# Substitutions in a nanobody directed at an anti-sigma factor antagonist

The nanobody covers an arginine-rich surface on its target, an anti-sigma factor antagonist from Alphaproteobacteria. The site spans helices, strands and connecting loops, with aromatic side chains set among the charged ones.

Target sequence: MPAMRRQIDVQTEQRHGYTVIRPRGEIDLHVSNDLRHALLKAVNAGAHVIVDMAGVNYIDSSGIASLIEAFQRARTRDQRFRLAAVPDSAMRVMRIAQLDRVFWIYDTVAAAAGEDA

Starting binder sequence: QVQLQESGGGLVQPGGSLTLSCAASGYTLFIKAMGWFRQAPGKENEGVAAILLDDGRATYADSVKGRFTISRDNAKDTVYLRMNSLKPEDTAIYYCASSTAETTSFSSFNYWGQGTQVTVSS

Co-folded model of the target and the binder:
Amino acid sequence: MPAMRRQIDVQTEQRHGYTVIRPRGEIDLHVSNDLRHALLKAVNAGAHVIVDMAGVNYIDSSGIASLIEAFQRARTRDQRFRLAAVPDSAMRVMRIAQLDRVFWIYDTVAAAAGEDA
Amino acid sequence: QVQLQESGGGLVQPGGSLTLSCAASGYTLFIKAMGWFRQAPGKENEGVAAILLDDGRATYADSVKGRFTISRDNAKDTVYLRMNSLKPEDTAIYYCASSTAETTSFSSFNYWGQGTQVTVSS
């Protein structure tokens, strides 16, 4: 059986001037290009982006690389790129590479969107 | 590490304008805010303006509000301070600063450049 080519479930919606992207499941090298494509599509369209990580139960270096690429693209366009609801497992991976200090990380999508101010 | 390179200082008459630039290099993805401080002879260092790189929110010292504007160009890792209606009391060494904290509070800045002189004299 070839390695099962999974597609990541990625939902998008508009919220308070942001495109919210909701990947779900395990993000690894088999699906990281799908995540990368969804993120860059929103950034290239000029959107401010919130990635809702609540449904991400695993992420490896390939998934992290996709987030970094989208973040850098958004930054060069002066677009906001924020992470919300990052589970402890993903946060631990990010902390190893000090990426918790790079990303703009919020506890909830509402906080990332500025709704609880 | 981060390096900060200021430019754009000089001599200008009262009422004149200058724009300062600060280019950041090195580990710039860790920078959350950039800003400007100044020190006049015989005076304490004071914050002038600060900007969050994510959304462009800015904070200004009361003494410069309405005359100075801070802006950012993240593609170039550069911030600018556009100074209009300059007064002799604006004469100072202006320092670019950066912060890894998500705030424009002047107390959060812990990296400074070497400074650029602005002299406003009649």

All structures and binding outcomes here are computed predictions, not measurements. Numbering is sequential along each chain and follows no antibody scheme.

Initially, the binder's CDR1 lies against target F71, Q72, R75 and the stretch from Q98 to W104. CDR2 meets target R80, R82 and W104, CDR3 reaches W104 and Y106, and the framework touches R75, T76 and D78. Each trial makes substitutions in the template, the best binder so far, and is compared with it.

## Trial 1: E102K

With E102K in CDR3, the binder is predicted to bind far better. The glutamate rests against target W104 and hydrogen-bonds to Y106; the lysine keeps the W104 contact and bonds to the backbone of target I105 instead.

Binder K32 moves a hydrogen bond from the backbone of target F103 to that of V102, while binder T28 loses its bond to target R75 and binder L29 leaves target F71. Lysine may suit this spot because its long chain can lie along an aromatic ring while its amine reaches a carbonyl. This variant becomes the template.

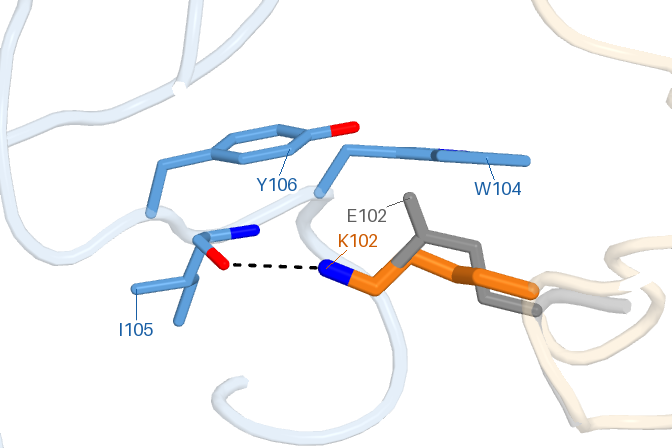
E102K beside target W104, I105 and Y106, with the old side chain gray, the new one orange and target residues blue. Each close-up shows one of several predicted models, with close polar atoms joined by dashes; the text counts only contacts that most of the models share.

## Trial 2: K32F

When introduced into CDR1, K32F greatly impairs predicted binding. The lysine lies against target W104 and donates hydrogen bonds to the backbone of R101 and V102. The variant cannot be placed reliably on the target. Phenylalanine has no side-chain donor, which suggests that hydrophobic contact cannot replace those bonds. The template stands.

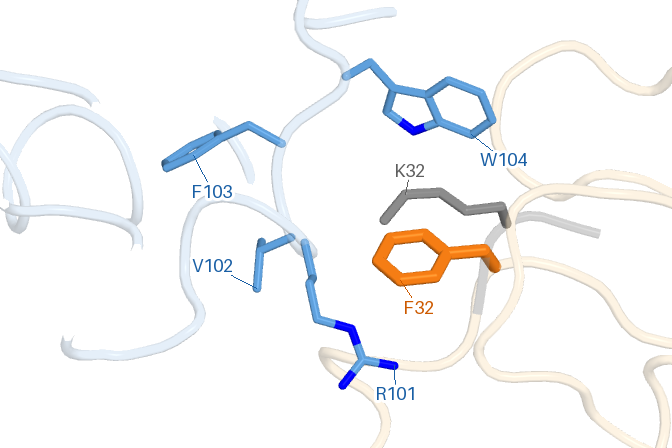
K32F with target R101, V102, F103 and W104.

## Trial 3: A101R

Once A101R is made in CDR3, the binder is expected to bind about as before. Neither alanine nor arginine keeps a lasting contact with the target, which probably explains why so large a chemical change is tolerated. The template keeps alanine.

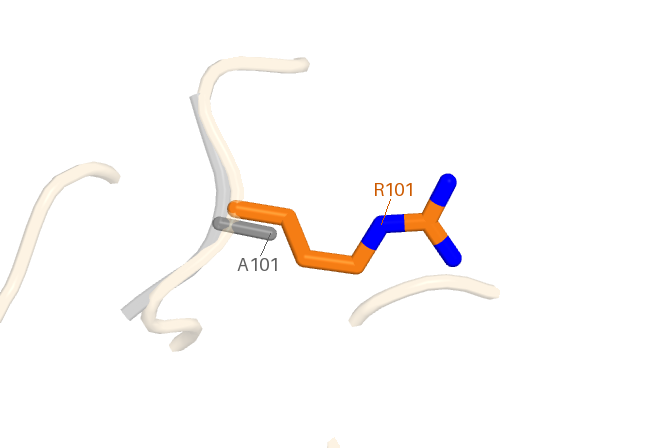
A101R, with no target residue near enough to draw.

## Trial 4: T28I, L52R, L53G

The predicted verdict for T28I in CDR1 with L52R and L53G in CDR2 is improved binding. Position 28 grazes target R75 before and after. Position 52 gives up a slight contact with target W104, and position 53 trades a slight contact with target R75 for one with W104.

Binder N74 gains a hydrogen bond to the backbone of target R75 and loses its own backbone bond to target D78, while binder L29 comes away from R75. These small shifts do not clearly explain the gain, and no substitution can be credited alone. All three enter the template.

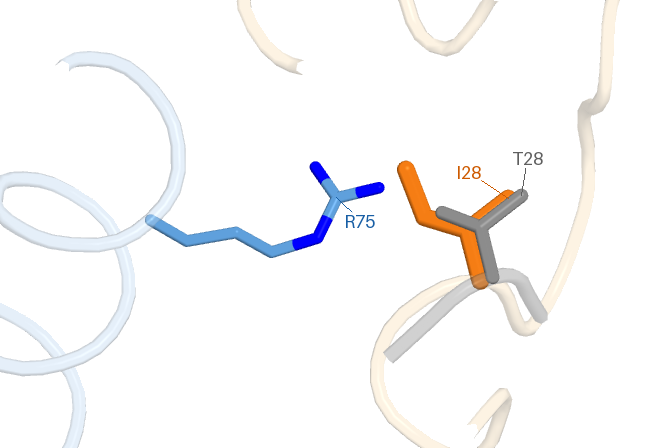
T28I next to target R75.

## Trial 5: T103P, S105D, S108D

With T103P, S105D and S108D in CDR3, the binder is predicted to bind better. None of these positions holds a steady target contact before or after, and binder N74 loses its hydrogen bond to the backbone of target R75, so the contacts do not account for the result. Proline might stiffen the loop, or the aspartates might complement the basic surface from a distance. All three are carried forward.

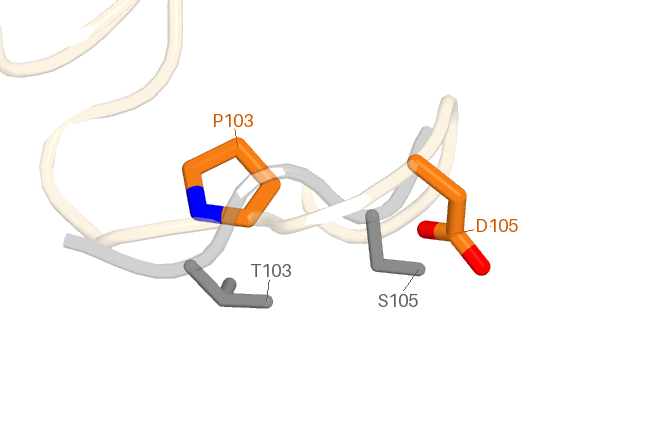
T103P and S105D, with no target residue close enough to show.

## Trial 6: D54Y, D55Y, T100D

Introduced together, D54Y, D55Y and T100D severely impair predicted binding. In the template, D54 forms a salt bridge with target R82 and sits against R80 and W104, whereas binder D55 and T100 make only glancing contacts. No dependable bound arrangement emerges for the variant. Replacing CDR2's carboxylates with bulky rings is a plausible cause, and the template is unchanged.

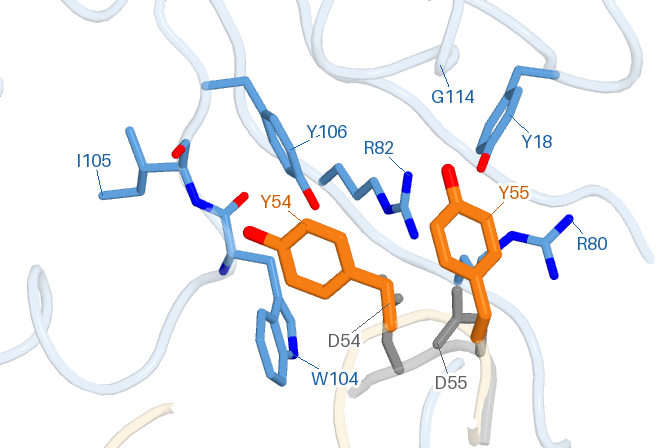
D54Y and D55Y laid onto the template's pose, near target R80, R82 and W104.

## Trial 7: I28T, F30L, D54L

Once I28T, F30L and D54L are made, the binder is expected to bind far more loosely. Binder F30 lies against target Q98, R101 and V102, but the smaller leucine reaches only R101. Binder L54 touches target R82, W104 and E115 yet cannot form the salt bridge. Position 28 still skims target R75. Both the reduced packing and the lost charge pair may contribute, and the variant is set aside.

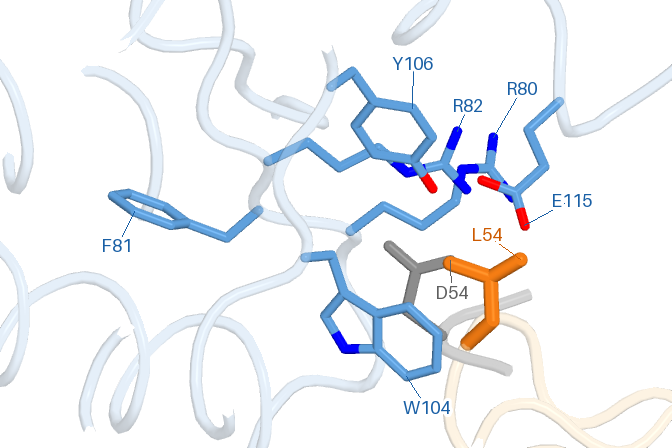
D54L among target R80, R82, W104 and E115.

## Trial 8: D55L, T100Q, K102W

For D55L, T100Q and K102W, the computed verdict is worsened binding. Binder L55 settles against target R80, Q100 hydrogen-bonds to target R101, and W102 meets target W104 as the lysine does. Since positions 55 and 100 make closer contacts than before, contacts alone do not explain the decline. Losing the charge at 55 or 102 may outweigh them. The template stays.

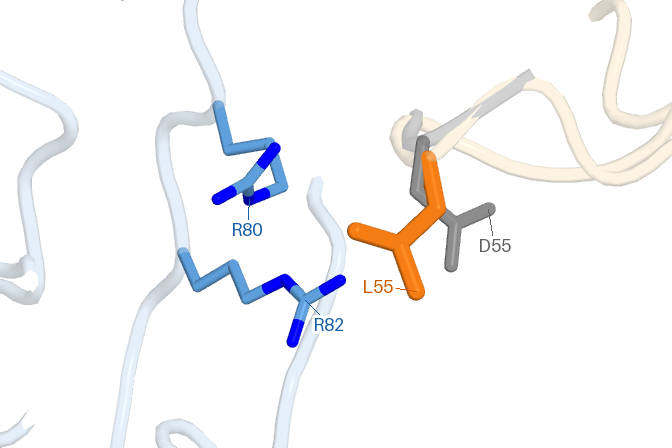
D55L beside target R80 and R82.

## Trial 9: L29I, D55R, T100P

With L29I, D55R and T100P in place, the binder is predicted to bind far worse. Position 29 shifts from target F71 and Q72 to V102, and binder R55 brings a positive charge close to target R80 and R82. Position 100 still brushes target R101, while binder N74 loses its backbone hydrogen bond to target R75. Repulsion and displaced CDR1 packing are both plausible causes. None is retained.

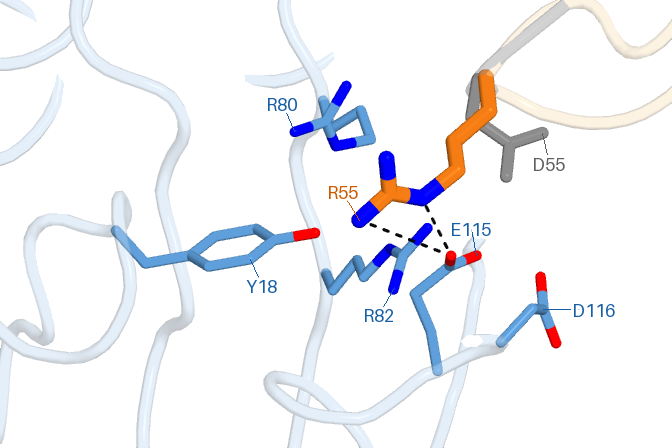
D55R with target Y18, R80, R82, E115 and D116.

## Trial 10: I28P, F30Y, G53S

When introduced into the template, I28P, F30Y and G53S strongly impair modelled binding. Binder Y30 stays against target R101 and V102 but exchanges packing with Q98 for a hydrogen bond to its backbone. Positions 28 and 53 remain marginal contacts.

In CDR2, R52 moves onto target W104 and near the like charge of target R82, and D55 replaces D54 against target R80. This rearrangement may be costly, though its source is not isolated. The template is kept.

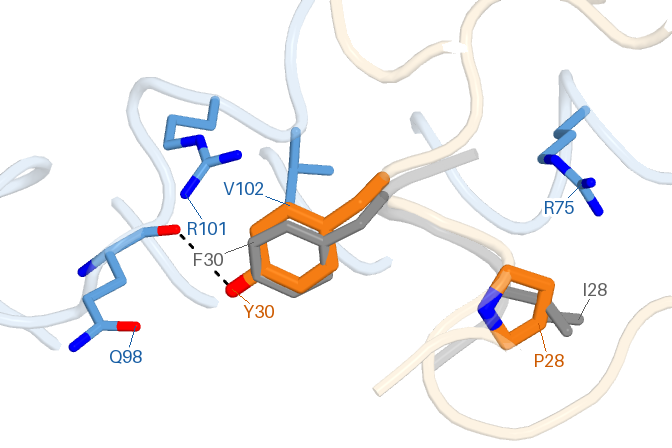
F30Y and I28P with target R75, Q98, R101 and V102.

## Trial 11: I28T, R52N, T100D

Once it carries I28T, R52N and T100D, the binder is expected to bind more loosely. Binder D100 gains a salt bridge with target R101, while T28 and N52 lightly touch target R75 and W104, respectively. Binder K32 and N74 add hydrogen bonds to the target backbone at F103 and R75. These apparently favorable contacts leave the decline unexplained, and the variant is dropped.

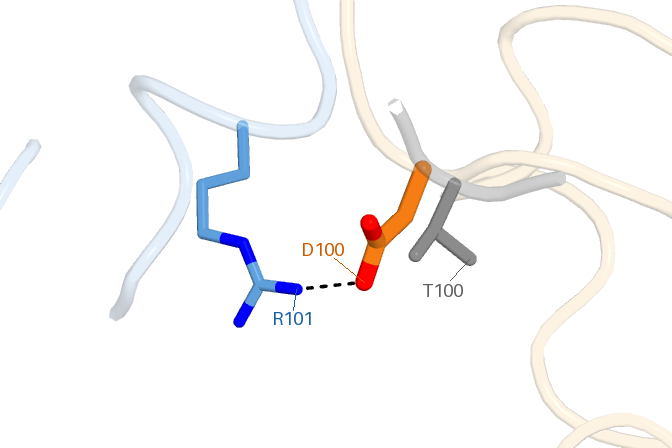
T100D next to target R101.

## Trial 12: F30K, D54S, D55T

The predicted verdict for F30K, D54S and D55T is greatly worsened binding. The variant has no trustworthy placement, so its contacts are unknown. It lacks both the ring that covers target Q98, R101 and V102 and the carboxylate that pairs with target R82; either loss could matter. The template stands.

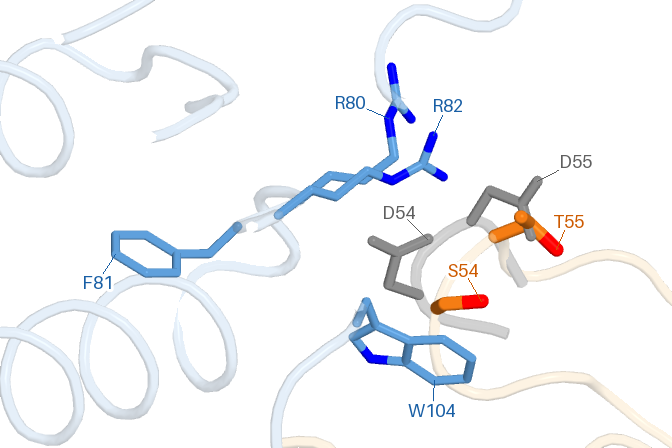
D54S and D55T superimposed on the template's pose, with target R80, F81, R82 and W104.

## Trial 13: L29M, F30K, G53R

With L29M, F30K and G53R, the binder is predicted to bind far worse. Binder L29 and F30 supply hydrophobic packing against the target's helices, and the variant's bound position is uncertain. Disturbing that packing while adding positive charges opposite an arginine-rich surface is a reasonable explanation. Nothing is carried forward.

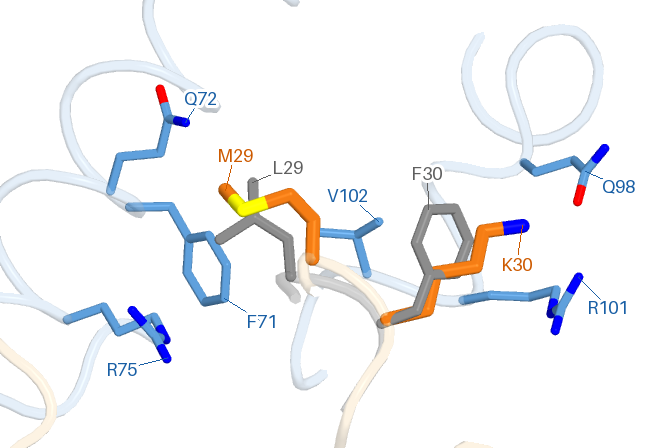
L29M and F30K laid onto the template's pose, near target F71, Q72, Q98, R101 and V102.

## Trial 14: F30Y, D54S, D55Y

Introduced as a set, F30Y, D54S and D55Y sharply impair predicted binding. The modelled complex is too uncertain for new contacts to be assigned. Position 30 remains aromatic, but serine at 54 cannot reproduce the salt bridge with target R82, and position 55 also loses its charge. The individual effects cannot be separated, and the template is unchanged.

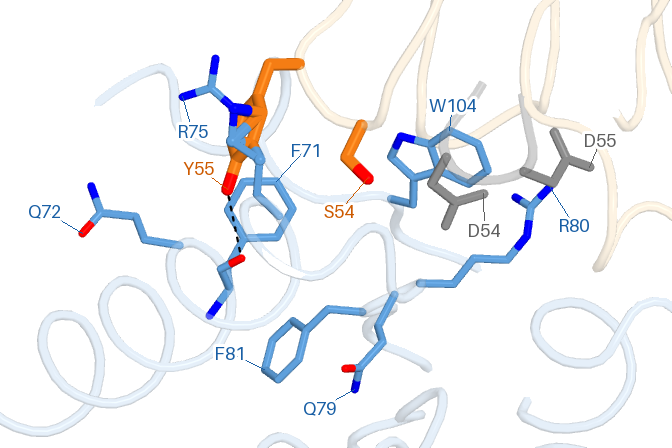
D54S and D55Y with target residues including R75, Q79, R80 and W104.

## Trial 15: G53D

Once G53D is made in CDR2, the binder is expected to bind far more loosely. Glycine only skims target W104, whereas aspartate forms a salt bridge with target R75. Binder D55 also gains contact with target R80, and binder K102 bonds to the backbone of target I105.

However, binder N74 loses its backbone hydrogen bond to target R75, and binder R52 approaches the like-charged target R82. A side chain at 53 may therefore rearrange the loop at a cost that the new salt bridge does not repay. Glycine stays.

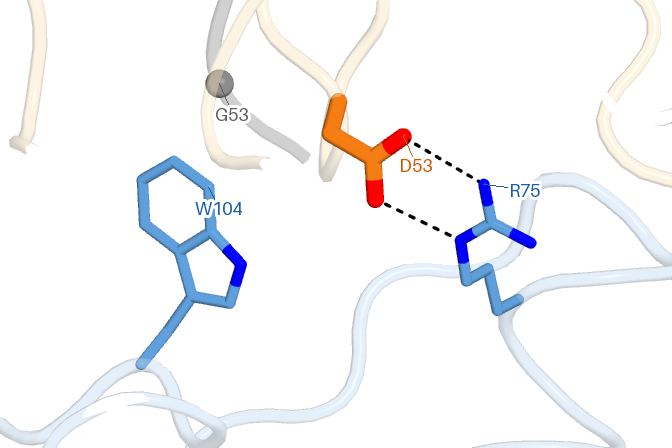
G53D with target R75 and W104.

## Trial 16: I28L, K32R, D54N

For I28L, K32R and D54N, the computed verdict is much worsened binding. The substitutions look conservative, yet no reliable complex results. Arginine keeps the charge at 32 but may fit the backbone of target R101 and V102 less well than lysine's compact amine. Asparagine keeps the shape at 54 but lacks the charge that pairs with target R82. The template is retained.

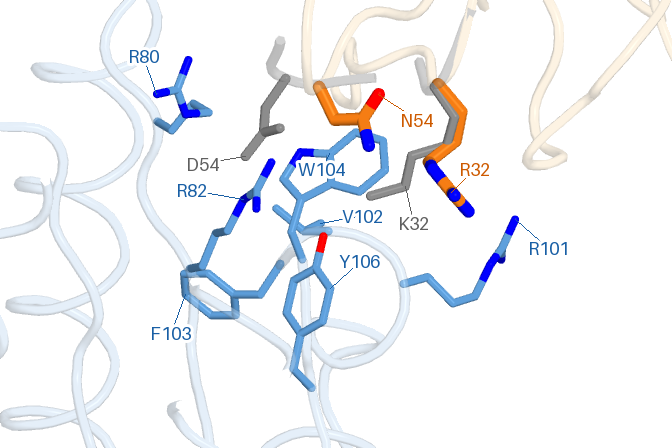
D54N and K32R overlaid on the template's pose, near target R80, R82, R101, V102 and W104.

## Trial 17: L29K, K32I, D54W

With L29K, K32I and D54W in place, the binder is predicted to bind far worse. It again finds no well-defined position. The substitutions put a charge where leucine meets target F71 and Q72, remove the amine that bonds to the target backbone, and remove the partner of target R82. Any of these could be responsible, and none is kept.

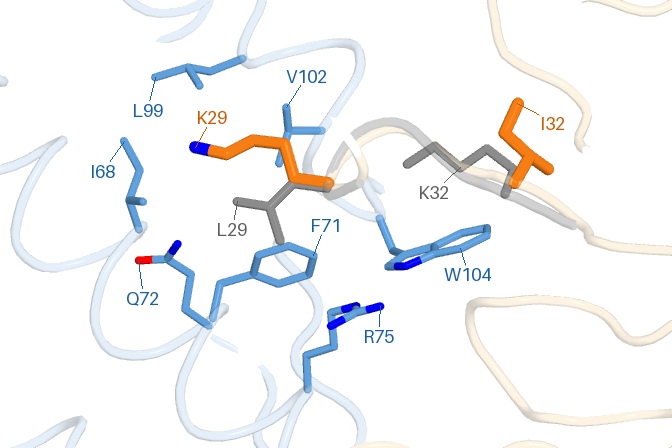
L29K and K32I laid onto the template's pose, with target F71, Q72, V102 and W104.

## Trial 18: I28T, G53L, D108T

When introduced together, I28T, G53L and D108T impair predicted binding. The backbones of binder T28 and I31 gain hydrogen bonds to target R75, position 53 grazes that arginine instead of target W104, and position 108 still has no lasting contact.

Meanwhile, target R75 loses its salt bridge with binder D77 and its bond to the backbone of binder N74. Binder R52 settles on target W104, close to the positive R82. The new bonds may not offset this repulsion and the lost framework contacts. The template stays.

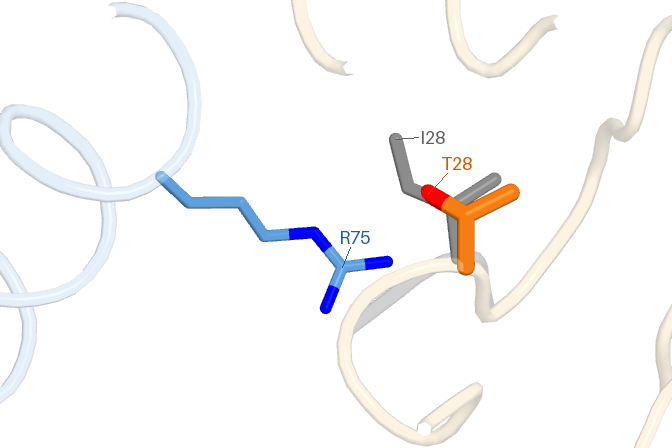
I28T beside target R75.

## Trial 19: I28T, S99A, T100R

Once I28T, S99A and T100R are made, the binder is expected to bind far more loosely. Position 28 still brushes target R75, and position 99 has no steady contact. Where binder T100 lightly touches target R101, the new arginine brings a like charge close. Repulsion is a plausible contributor, although T100R is not tested alone. The variant is not kept.

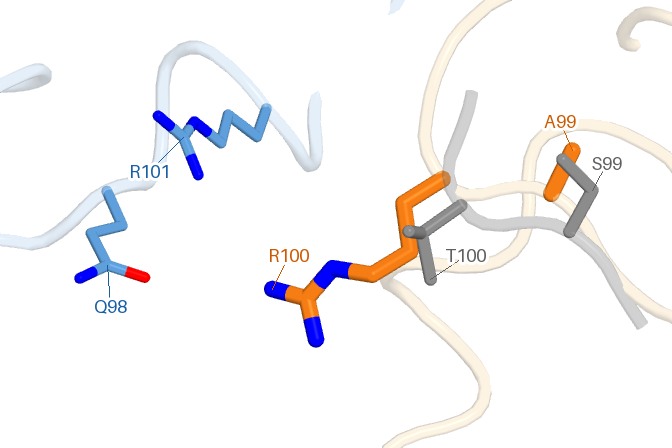
T100R and S99A with target Q98 and R101.

## The resulting design and the target's preferences

The best design is the template from trial 5, which carries T28I, L52R, L53G, E102K, T103P, S105D and S108D. It is predicted to bind far better than the starting binder, and its interface is modelled with confidence.

Final binder sequence: QVQLQESGGGLVQPGGSLTLSCAASGYILFIKAMGWFRQAPGKENEGVAAIRGDDGRATYADSVKGRFTISRDNAKDTVYLRMNSLKPEDTAIYYCASSTAKPTDFSDFNYWGQGTQVTVSS

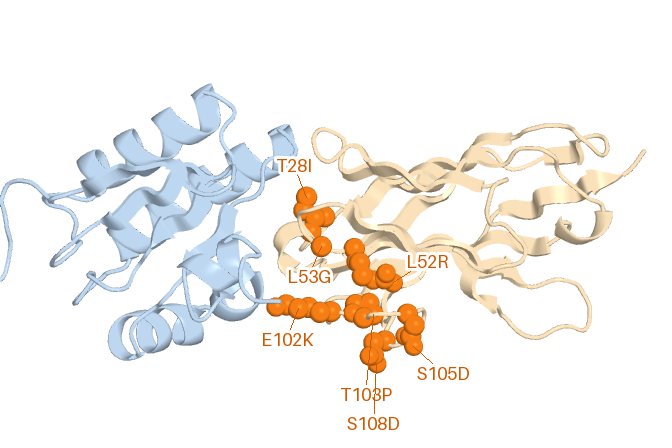
The whole final complex, with the target pale blue, the binder pale orange and side chains that differ from the start as orange spheres.

The predictions favor lysines at binder positions 32 and 102, both against target W104, with K32 also bonding to the backbone of target R101 and V102. Single substitutions support both lysines, as well as glycine over aspartate at 53.

Contacts and combined substitutions point to leucine at 29 against target F71 and Q72, phenylalanine at 30 against target Q98, R101 and V102, and aspartate at 54 paired with target R82. Framework N74 and D77, never substituted, hold target R75, and N74 also bonds to target D78. Proline at binder position 103 with aspartates at 105 and 108 is favored as a group, despite lacking steady contacts.

The predictions disfavor variants that place positive charge at 30, 55 or 100, near the target's arginines, or that replace K32, G53 or D54. An added salt bridge or hydrogen bond is not enough to improve predicted binding, particularly when existing contacts shift to accommodate it.